# Minibinder mutants against a Brevibacillus PrcB family protein

The binder covers a patch of β-strands and adjoining loops on a protease complex subunit PrcB family protein from Brevibacillus. This surface mixes exposed backbone with hydrophobic and charged side chains.

Target sequence: MVEMGTLSAEEKAFVNQAKMTTGIHRMGNLYVIARGAVPNPGYGIRIVKQEMSAEQLKVYVQLTSPEPGRMYPQVIAYPYVVGRAELAPYTTIQFIDVKTGKMLFQE

Starting binder, 88 residues: GEVDDPELDRAVRRFLERRGLGRILSMFPDFNPDEADEAEVSKPERAKGPNRYRVTVTYRDKRGRTRRARLYLDQDSPDRFLLLFVPQ

Predicted structure:
Amino acid sequence: MVEMGTLSAEEKAFVNQAKMTTGIHRMGNLYVIARGAVPNPGYGIRIVKQEMSAEQLKVYVQLTSPEPGRMYPQVIAYPYVVGRAELAPYTTIQFIDVKTGKMLFQE
Amino acid sequence: GEVDDPELDRAVRRFLERRGLGRILSMFPDFNPDEADEAEVSKPERAKGPNRYRVTVTYRDKRGRTRRARLYLDQDSPDRFLLLFVPQ
Repeated sequence: MVEMGTLSAEEKAFVNQAKMTTGIHRMGNLYVIARGAVPNPGYGIRIVKQEMSAEQLKVYVQLTSPEPGRMYPQVIAYPYVVGRAELAPYTTIQFIDVKTGKMLFQE
Repeated sequence: GEVDDPELDRAVRRFLERRGLGRILSMFPDFNPDEADEAEVSKPERAKGPNRYRVTVTYRDKRGRTRRARLYLDQDSPDRFLLLFVPQ
């Protein structure tokens, strides 16, 4: 998981644009996992872990729902997380929903 | 979107061939390795995102059924791809 304060201006601009669209977005070794538009800020996303092998990177992701009984502003939010990894040695990267074990954001 | 680009089609096929389609399909628990030669790869289609493409792979499962999987690829240069593995 990458903190926004460590990103260059170009990387920040990429993240701010990419978060608006559901999916996996890349800029070199930086990747953005965007949940897209959600009805309130109680929806979330986080990277649980990254597993690296000689050919594969697996990124396990948790999608969270609003806490029952908690009040949220009725504004659209764009949950996202940013990750960074040296991707050049890998031929495969997988984004896995940790709850279901299935691939994230199928089209 | 369908891509009418024979050079891209050849590059994608070389990448998948070099990677080993049977090795890729072994990530699917239902894949039948005894029928690996039955697997077929579609022409690439444009996917969401810059330089991202999708191919559909048909393969035989262990019950003898034909299954389909979508594979997404980011093209980093004319002959270099990163496979974003998204099974169906």

At the start, the binder's third strand pairs with the backbone of target Thr91 and Ile93. Binder Arg19 and Arg23 form salt bridges with target Glu55, and binder Asp74 and Asp76 with target Arg26.

All structures and outcomes here are computed rather than measured. Each mutant is made from, and compared with, the current lead, meaning the best design so far.

1. Gln88→Met is predicted to enhance affinity for the target. The glutamine at the binder's C-terminus only grazes target Gln106, and the methionine makes no lasting contact, so the contacts do not explain the gain. This mutant becomes the current lead.

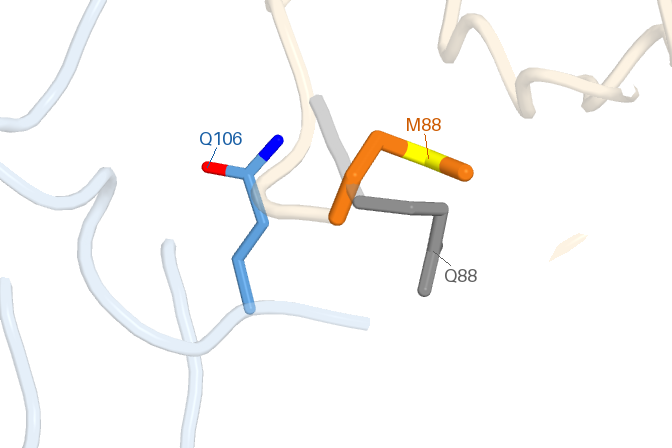
Gln88→Met near target Gln106, with the old side chain gray, the new one orange and target residues blue. These views use one predicted model apiece and draw its polar contacts as dashes; the text goes by what most predictions agree on, which may be fewer bonds.

2. For Arg19→Lys + Val86→Glu, the computed verdict is detrimental. In the current lead, Arg19 in the first helix hydrogen-bonds to target Thr92 and the backbone of Glu55 and Tyr90, while binder loop residue Val86 rests against target Gln106. The mutant cannot be placed reliably, and this pair alone does not show which change is responsible.

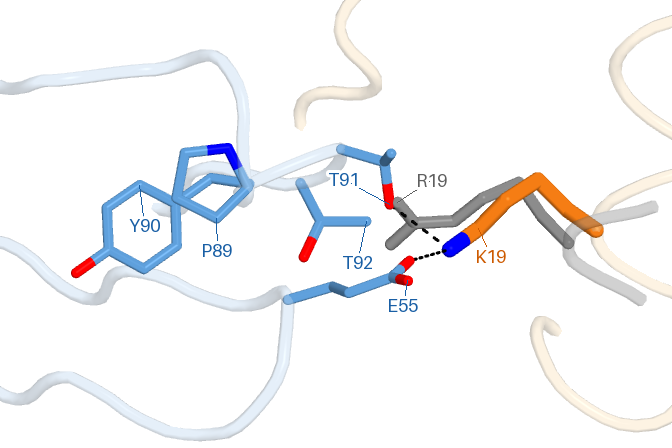
Arg19→Lys with target Glu55 and Pro89 through Thr92.

3. Following Val86→Glu alone, predicted binding is reduced. A small hydrophobic side chain against target Gln106 gives way to a charged one, and again no dependable complex emerges. The glutamate is enough to do harm in this background, and Val86 stays.

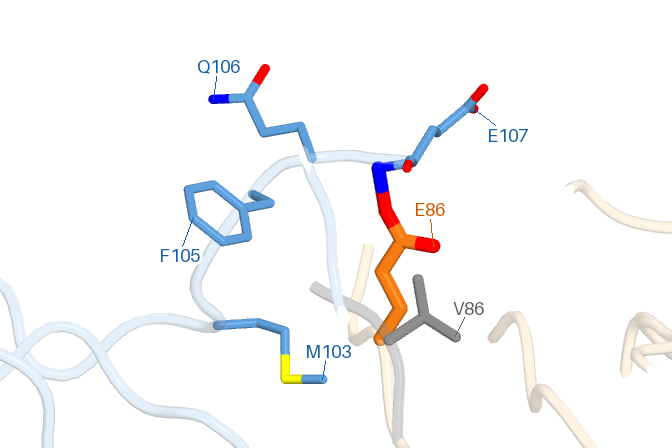
Val86→Glu with target Met103, Phe105, Gln106 and Glu107.

4. With Arg19→Lys alone, the target is expected to be bound about as well as by the current lead. Lysine gives up the arginine's contacts with target Glu55 and Tyr90 but hydrogen-bonds to Thr91 and Thr92. Binder Arg23 also loses its salt bridge to target Glu55. Another long, positive side chain appears adequate here, but the change is not kept.

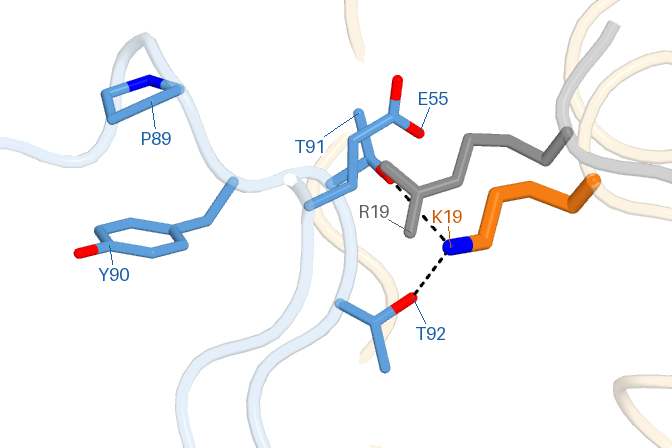
Arg19→Lys beside target Glu55, Tyr90, Thr91 and Thr92.

5. Arg19→Gln + Arg52→Met is predicted to reduce affinity greatly. Arg52, in the binder's first strand, donates a hydrogen bond to the backbone of target Ile24, which a methionine side chain cannot do. Glutamine removes a positive charge near target Glu55. Either loss could matter, but the mutant has no trustworthy structure to inspect, and it is dropped.

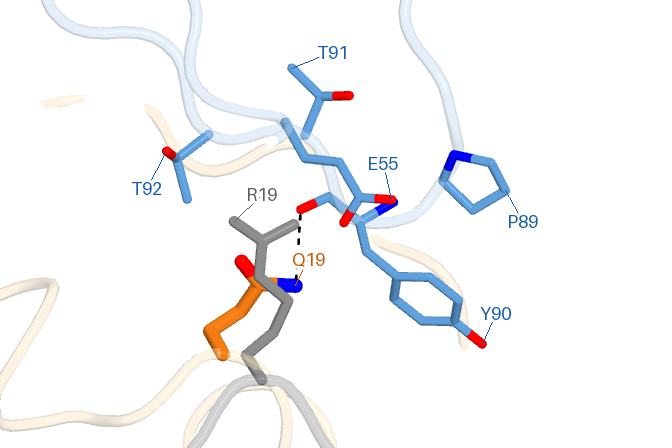
Arg19→Gln with target Glu55 and Pro89 through Thr92.

6. For Arg80→Trp + Val86→Glu, the computed verdict is beneficial. Arg80, in the binder's third strand, contacts target Pro89 and the backbone of Leu87; tryptophan instead lies against target Tyr90 and pairs with its backbone. Binder Glu86 trades the valine's contact with target Gln106 for packing against Lys102 and Met103 and hydrogen bonds to the backbone of Met103 and Leu104. Binder Phe81 also gains target Arg26 and Leu87. Since Glu86 alone is harmful, the gain seems to need Trp80, perhaps because it reseats the strand. Both changes enter the current lead.

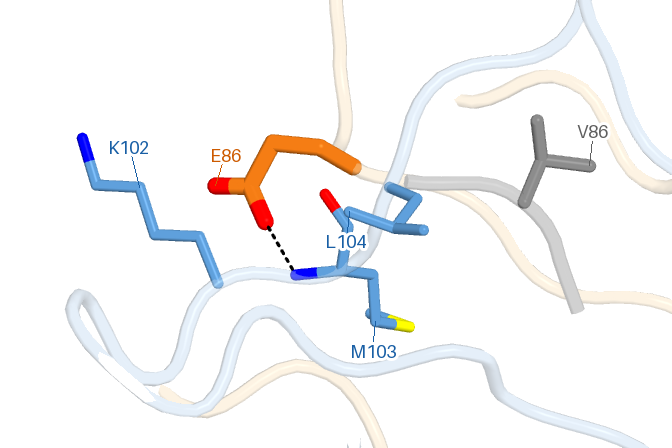
Val86→Glu with target Lys102, Met103 and Leu104, the old binder laid onto the new pose.

7. Following Asp74→Glu + Trp80→Asn, predicted binding falls sharply. Asp74, in the binder's second strand, forms a salt bridge with target Arg26; glutamate keeps the charge but alters the reach. Asparagine lacks the broad ring that binder Trp80 offers target Tyr90. The mutant's placement is uncertain, the two effects cannot be separated, and neither change is kept.

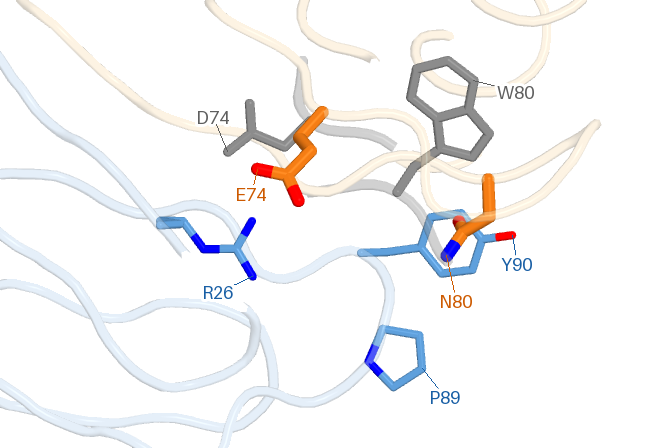
Asp74→Glu + Trp80→Asn laid onto the earlier pose, with target Arg26, Pro89 and Tyr90.

8. With Arg18→Phe + Glu86→Tyr, the target is expected to be bound less well than by the current lead. Binder helix position 18 touches target Tyr90 with either side chain. Tyr86 lies against target Leu104 and Phe105 but lacks the glutamate's hydrogen bonds. Binder Trp80 and Leu82 lose backbone bonds to target Tyr90 and Thr91, which may outweigh a new salt bridge from binder Arg54 to target Glu107. The pair is dropped.

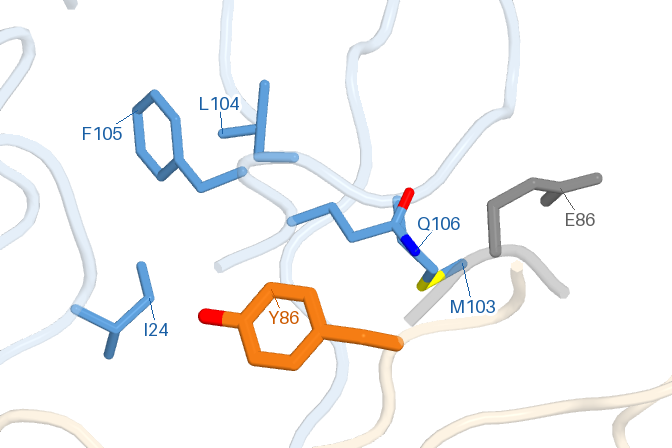
Glu86→Tyr with target Ile24 and Met103 through Gln106, the old binder laid onto the new pose.

9. Trp80→Phe + Phe81→Gln is modelled as strongly affinity-reducing. Binder Phe81 sits among target Arg26, Leu87, Ala88, Pro89 and Thr91, a largely nonpolar setting that probably suits glutamine poorly. The ring facing target Tyr90 shrinks at the same time, and no reliable complex is obtained, so the cause stays open. The current lead stands.

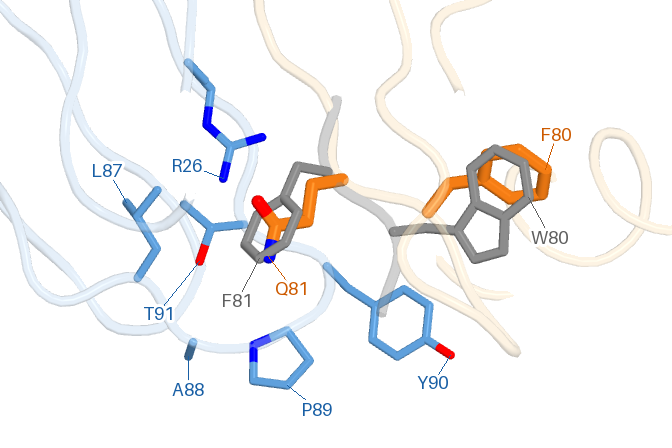
Trp80→Phe + Phe81→Gln laid onto the earlier pose, with target Arg26 and Leu87 through Thr91.

10. For Arg19→Lys + Ser77→Gly, the prediction is favorable. Lysine reproduces the arginine's present contacts: a salt bridge to target Glu55, packing against Tyr90, and hydrogen bonds to Thr92 and the Tyr90 backbone. Binder loop position 77 has no stable contact before or after, though glycine might ease the turn into the third strand. Binder Tyr72 and Leu83 pick up target Glu107 and Ile93, while some other contacts lapse. Lysine alone is neutral in an earlier background, but glycine is not isolated, so neither takes the credit. Both are carried forward.

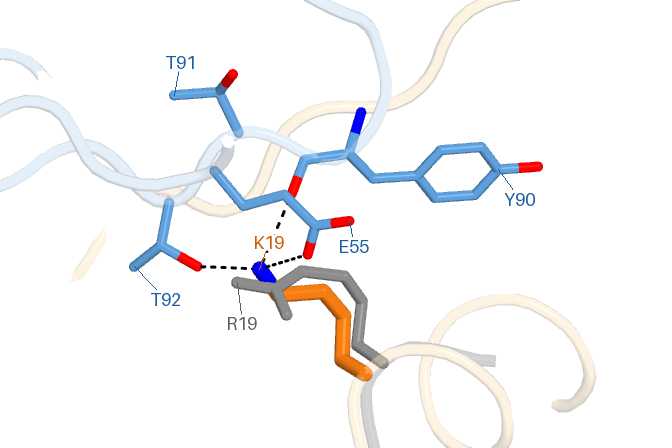
Arg19→Lys with target Glu55, Tyr90, Thr91 and Thr92.

11. Following Phe15→Met, predicted binding is enhanced. Both side chains reach from the first helix to target Tyr90. With methionine, binder Trp80 regains its packing against that tyrosine, Phe81 regains target Arg26, and Tyr72 moves from target Glu107 to Gln106. A slimmer, flexible side chain may leave more room around the target's ring. Met15 joins the current lead.

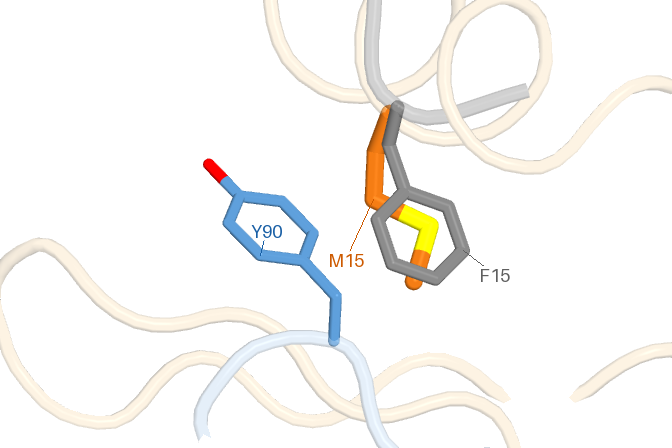
Phe15→Met beside target Tyr90.

12. With Phe81→Leu + Glu86→Gln, the target is expected to be held more weakly than by the current lead. Leucine still meets target Arg26, Leu87 and Thr91 but no longer reaches Ala88 or Pro89. Glutamine retains the glutamate's packing and its backbone pairing with target Leu104, yet loses the hydrogen bond to the Met103 backbone. Either conservative change could account for the decline, and neither is kept.

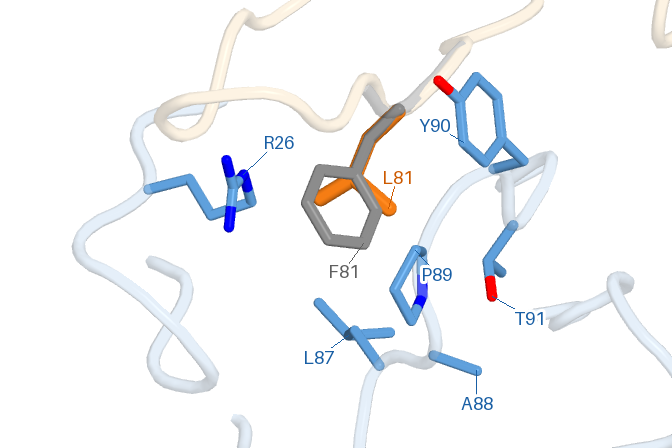
Phe81→Leu with target Arg26 and Leu87 through Thr91.

13. Pro87→Lys is predicted to lower affinity greatly. The proline only brushes target Phe105, and the lysine only brushes Gln106, so direct contacts explain little. Binder Glu86 loses its packing against target Met103, and Tyr72 loses target Gln106, suggesting that the rigid proline holds the binder's tail in position. Pro87 stays.

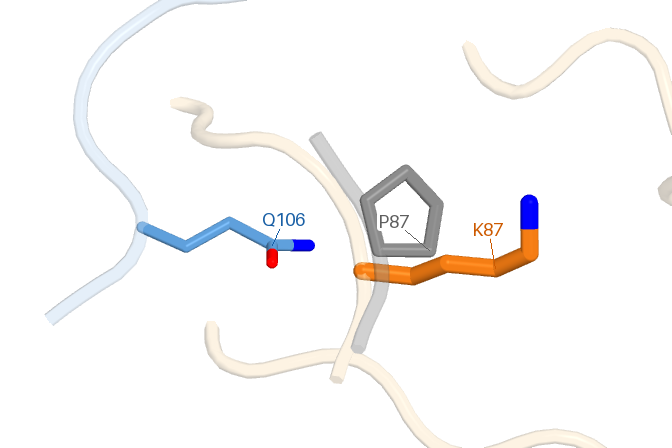
Pro87→Lys near target Gln106.

14. For Asp76→Phe + Pro87→Ile, the computed verdict is strongly detrimental. Phenylalanine cannot replace the salt bridge from the binder's second strand to target Arg26, and isoleucine lacks the backbone restraint of proline. Both are plausible causes, but the mutant finds no well-defined position on the target. It is set aside.

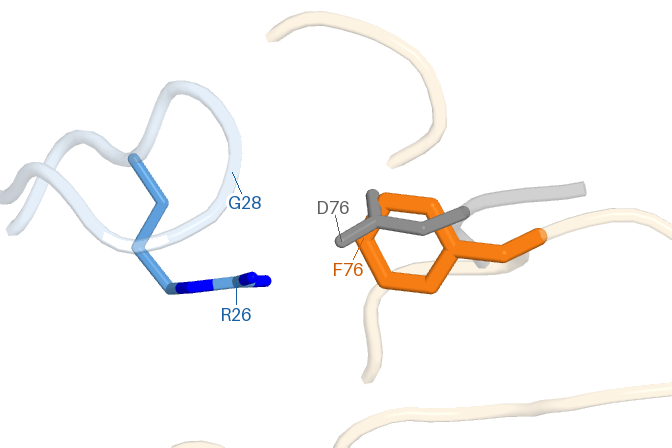
Asp76→Phe laid onto the earlier pose, with target Arg26 and Gly28.

15. Following Phe28→Met + Leu84→Phe, modelled binding is much reduced. Binder loop residue Phe28 rests on target Met103, which methionine hardly reaches. Leu84, in the third strand, fits against target Thr92, Gln94 and Met103 and pairs with the Ile93 backbone; phenylalanine contacts target Ile24 instead. The ring may be too bulky for the leucine's place, although both changes withdraw packing from target Met103. Neither is kept.

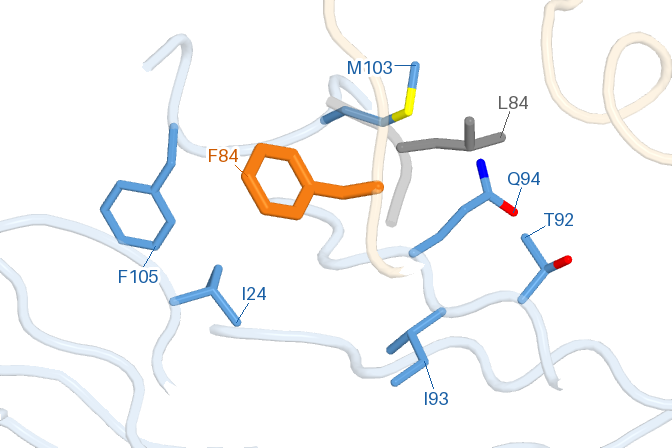
Leu84→Phe with target Ile24, Thr92, Ile93, Gln94, Met103 and Phe105.

16. With Lys19→Gln, the target is expected to be bound less well than by the current lead. Glutamine keeps both contacts with target Tyr90 but loses the salt bridge to Glu55 and the hydrogen bond to Thr92. Since arginine and lysine both serve here, positive charge and reach seem to be what matters. Lys19 stays.

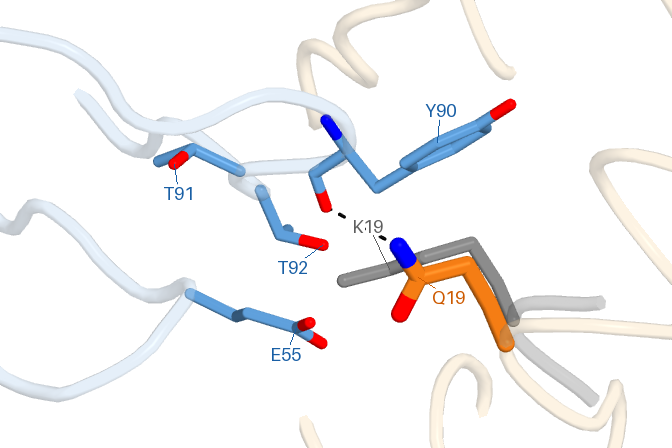
Lys19→Gln with target Glu55, Tyr90, Thr91 and Thr92.

17. Arg52→Lys is computed to be a strongly affinity-reducing change. Both side chains hydrogen-bond to the backbone of target Ile24, and elsewhere target Phe105 merely exchanges binder Glu86 for Phe85. The contacts do not explain so large a loss, though arginine's longer reach and flat guanidinium group may give better geometry. Arg52 stays.

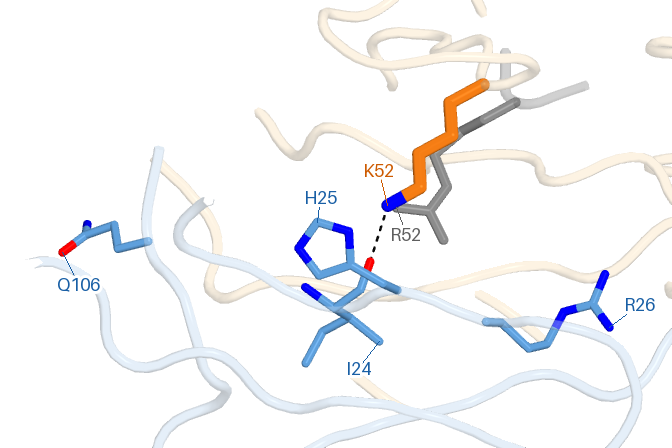
Arg52→Lys with target Ile24, His25, Arg26 and Gln106.

18. For Asp74→Asn + Leu82→Tyr, the prediction is highly unfavorable. Asparagine removes a charge that pairs with target Arg26. Binder Leu82 lies against target Thr92 and makes backbone bonds to Thr91 and Ile93, a pairing that a larger ring could disturb. With no credible placement for the mutant, neither change can be singled out, and both are dropped.

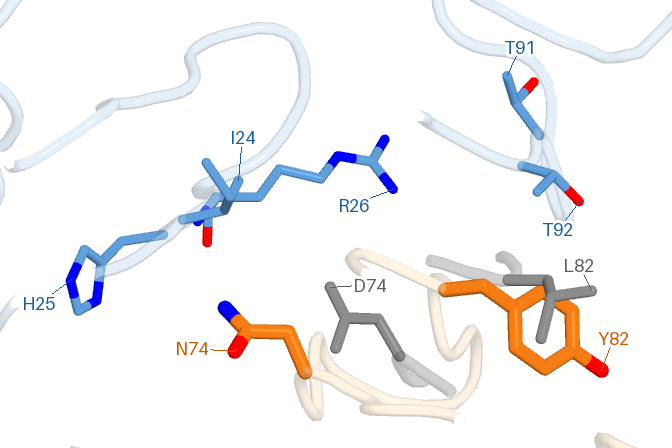
Asp74→Asn + Leu82→Tyr laid onto the earlier pose, with target Ile24, His25, Arg26, Thr91 and Thr92.

The best design overall is mutant 11, which carries Phe15→Met + Arg19→Lys + Ser77→Gly + Arg80→Trp + Val86→Glu + Gln88→Met. It is predicted to bind far better than the starting binder, and its interface is modelled with confidence.

Final sequence: GEVDDPELDRAVRRMLERKGLGRILSMFPDFNPDEADEAEVSKPERAKGPNRYRVTVTYRDKRGRTRRARLYLDQDGPDWFLLLFEPM

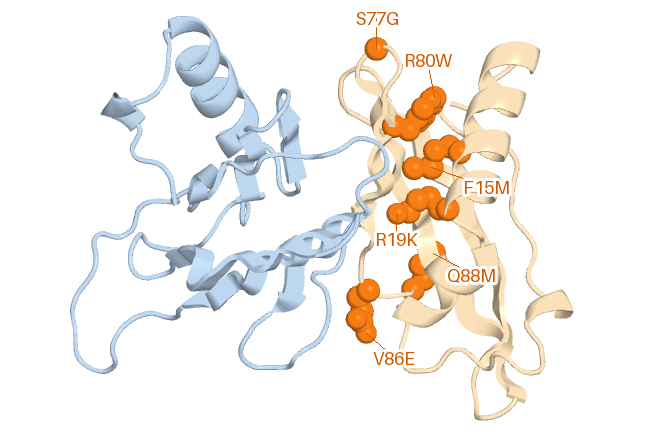
The whole final complex, with the target pale blue, the binder pale orange and side chains that differ from the start as orange spheres.

The predictions favor a binder that extends the target's sheet, with backbone bonds from positions 80, 82, 84 and 86 to target Tyr90, Thr91, Ile93 and Leu104. Along that stretch they favor tryptophan at 80 against target Tyr90, phenylalanine at 81 reaching target Ala88 and Pro89, and leucines at 82 and 84. Glutamate at 86 is favored only alongside Trp80, and proline suits 87 despite making little contact.

Around the strand, the predictions favor methionine over phenylalanine at binder position 15, a long positive side chain at 19 for target Glu55, arginine at 52 for the target Ile24 backbone, and aspartates at 74 and 76 for target Arg26. Single changes argue against glutamine at binder position 19 and lysine at 52 or 87. Paired changes argue, less specifically, against altering the two aspartates, shrinking the aromatics at 80 and 81, or placing rings at 82, 84 or 86.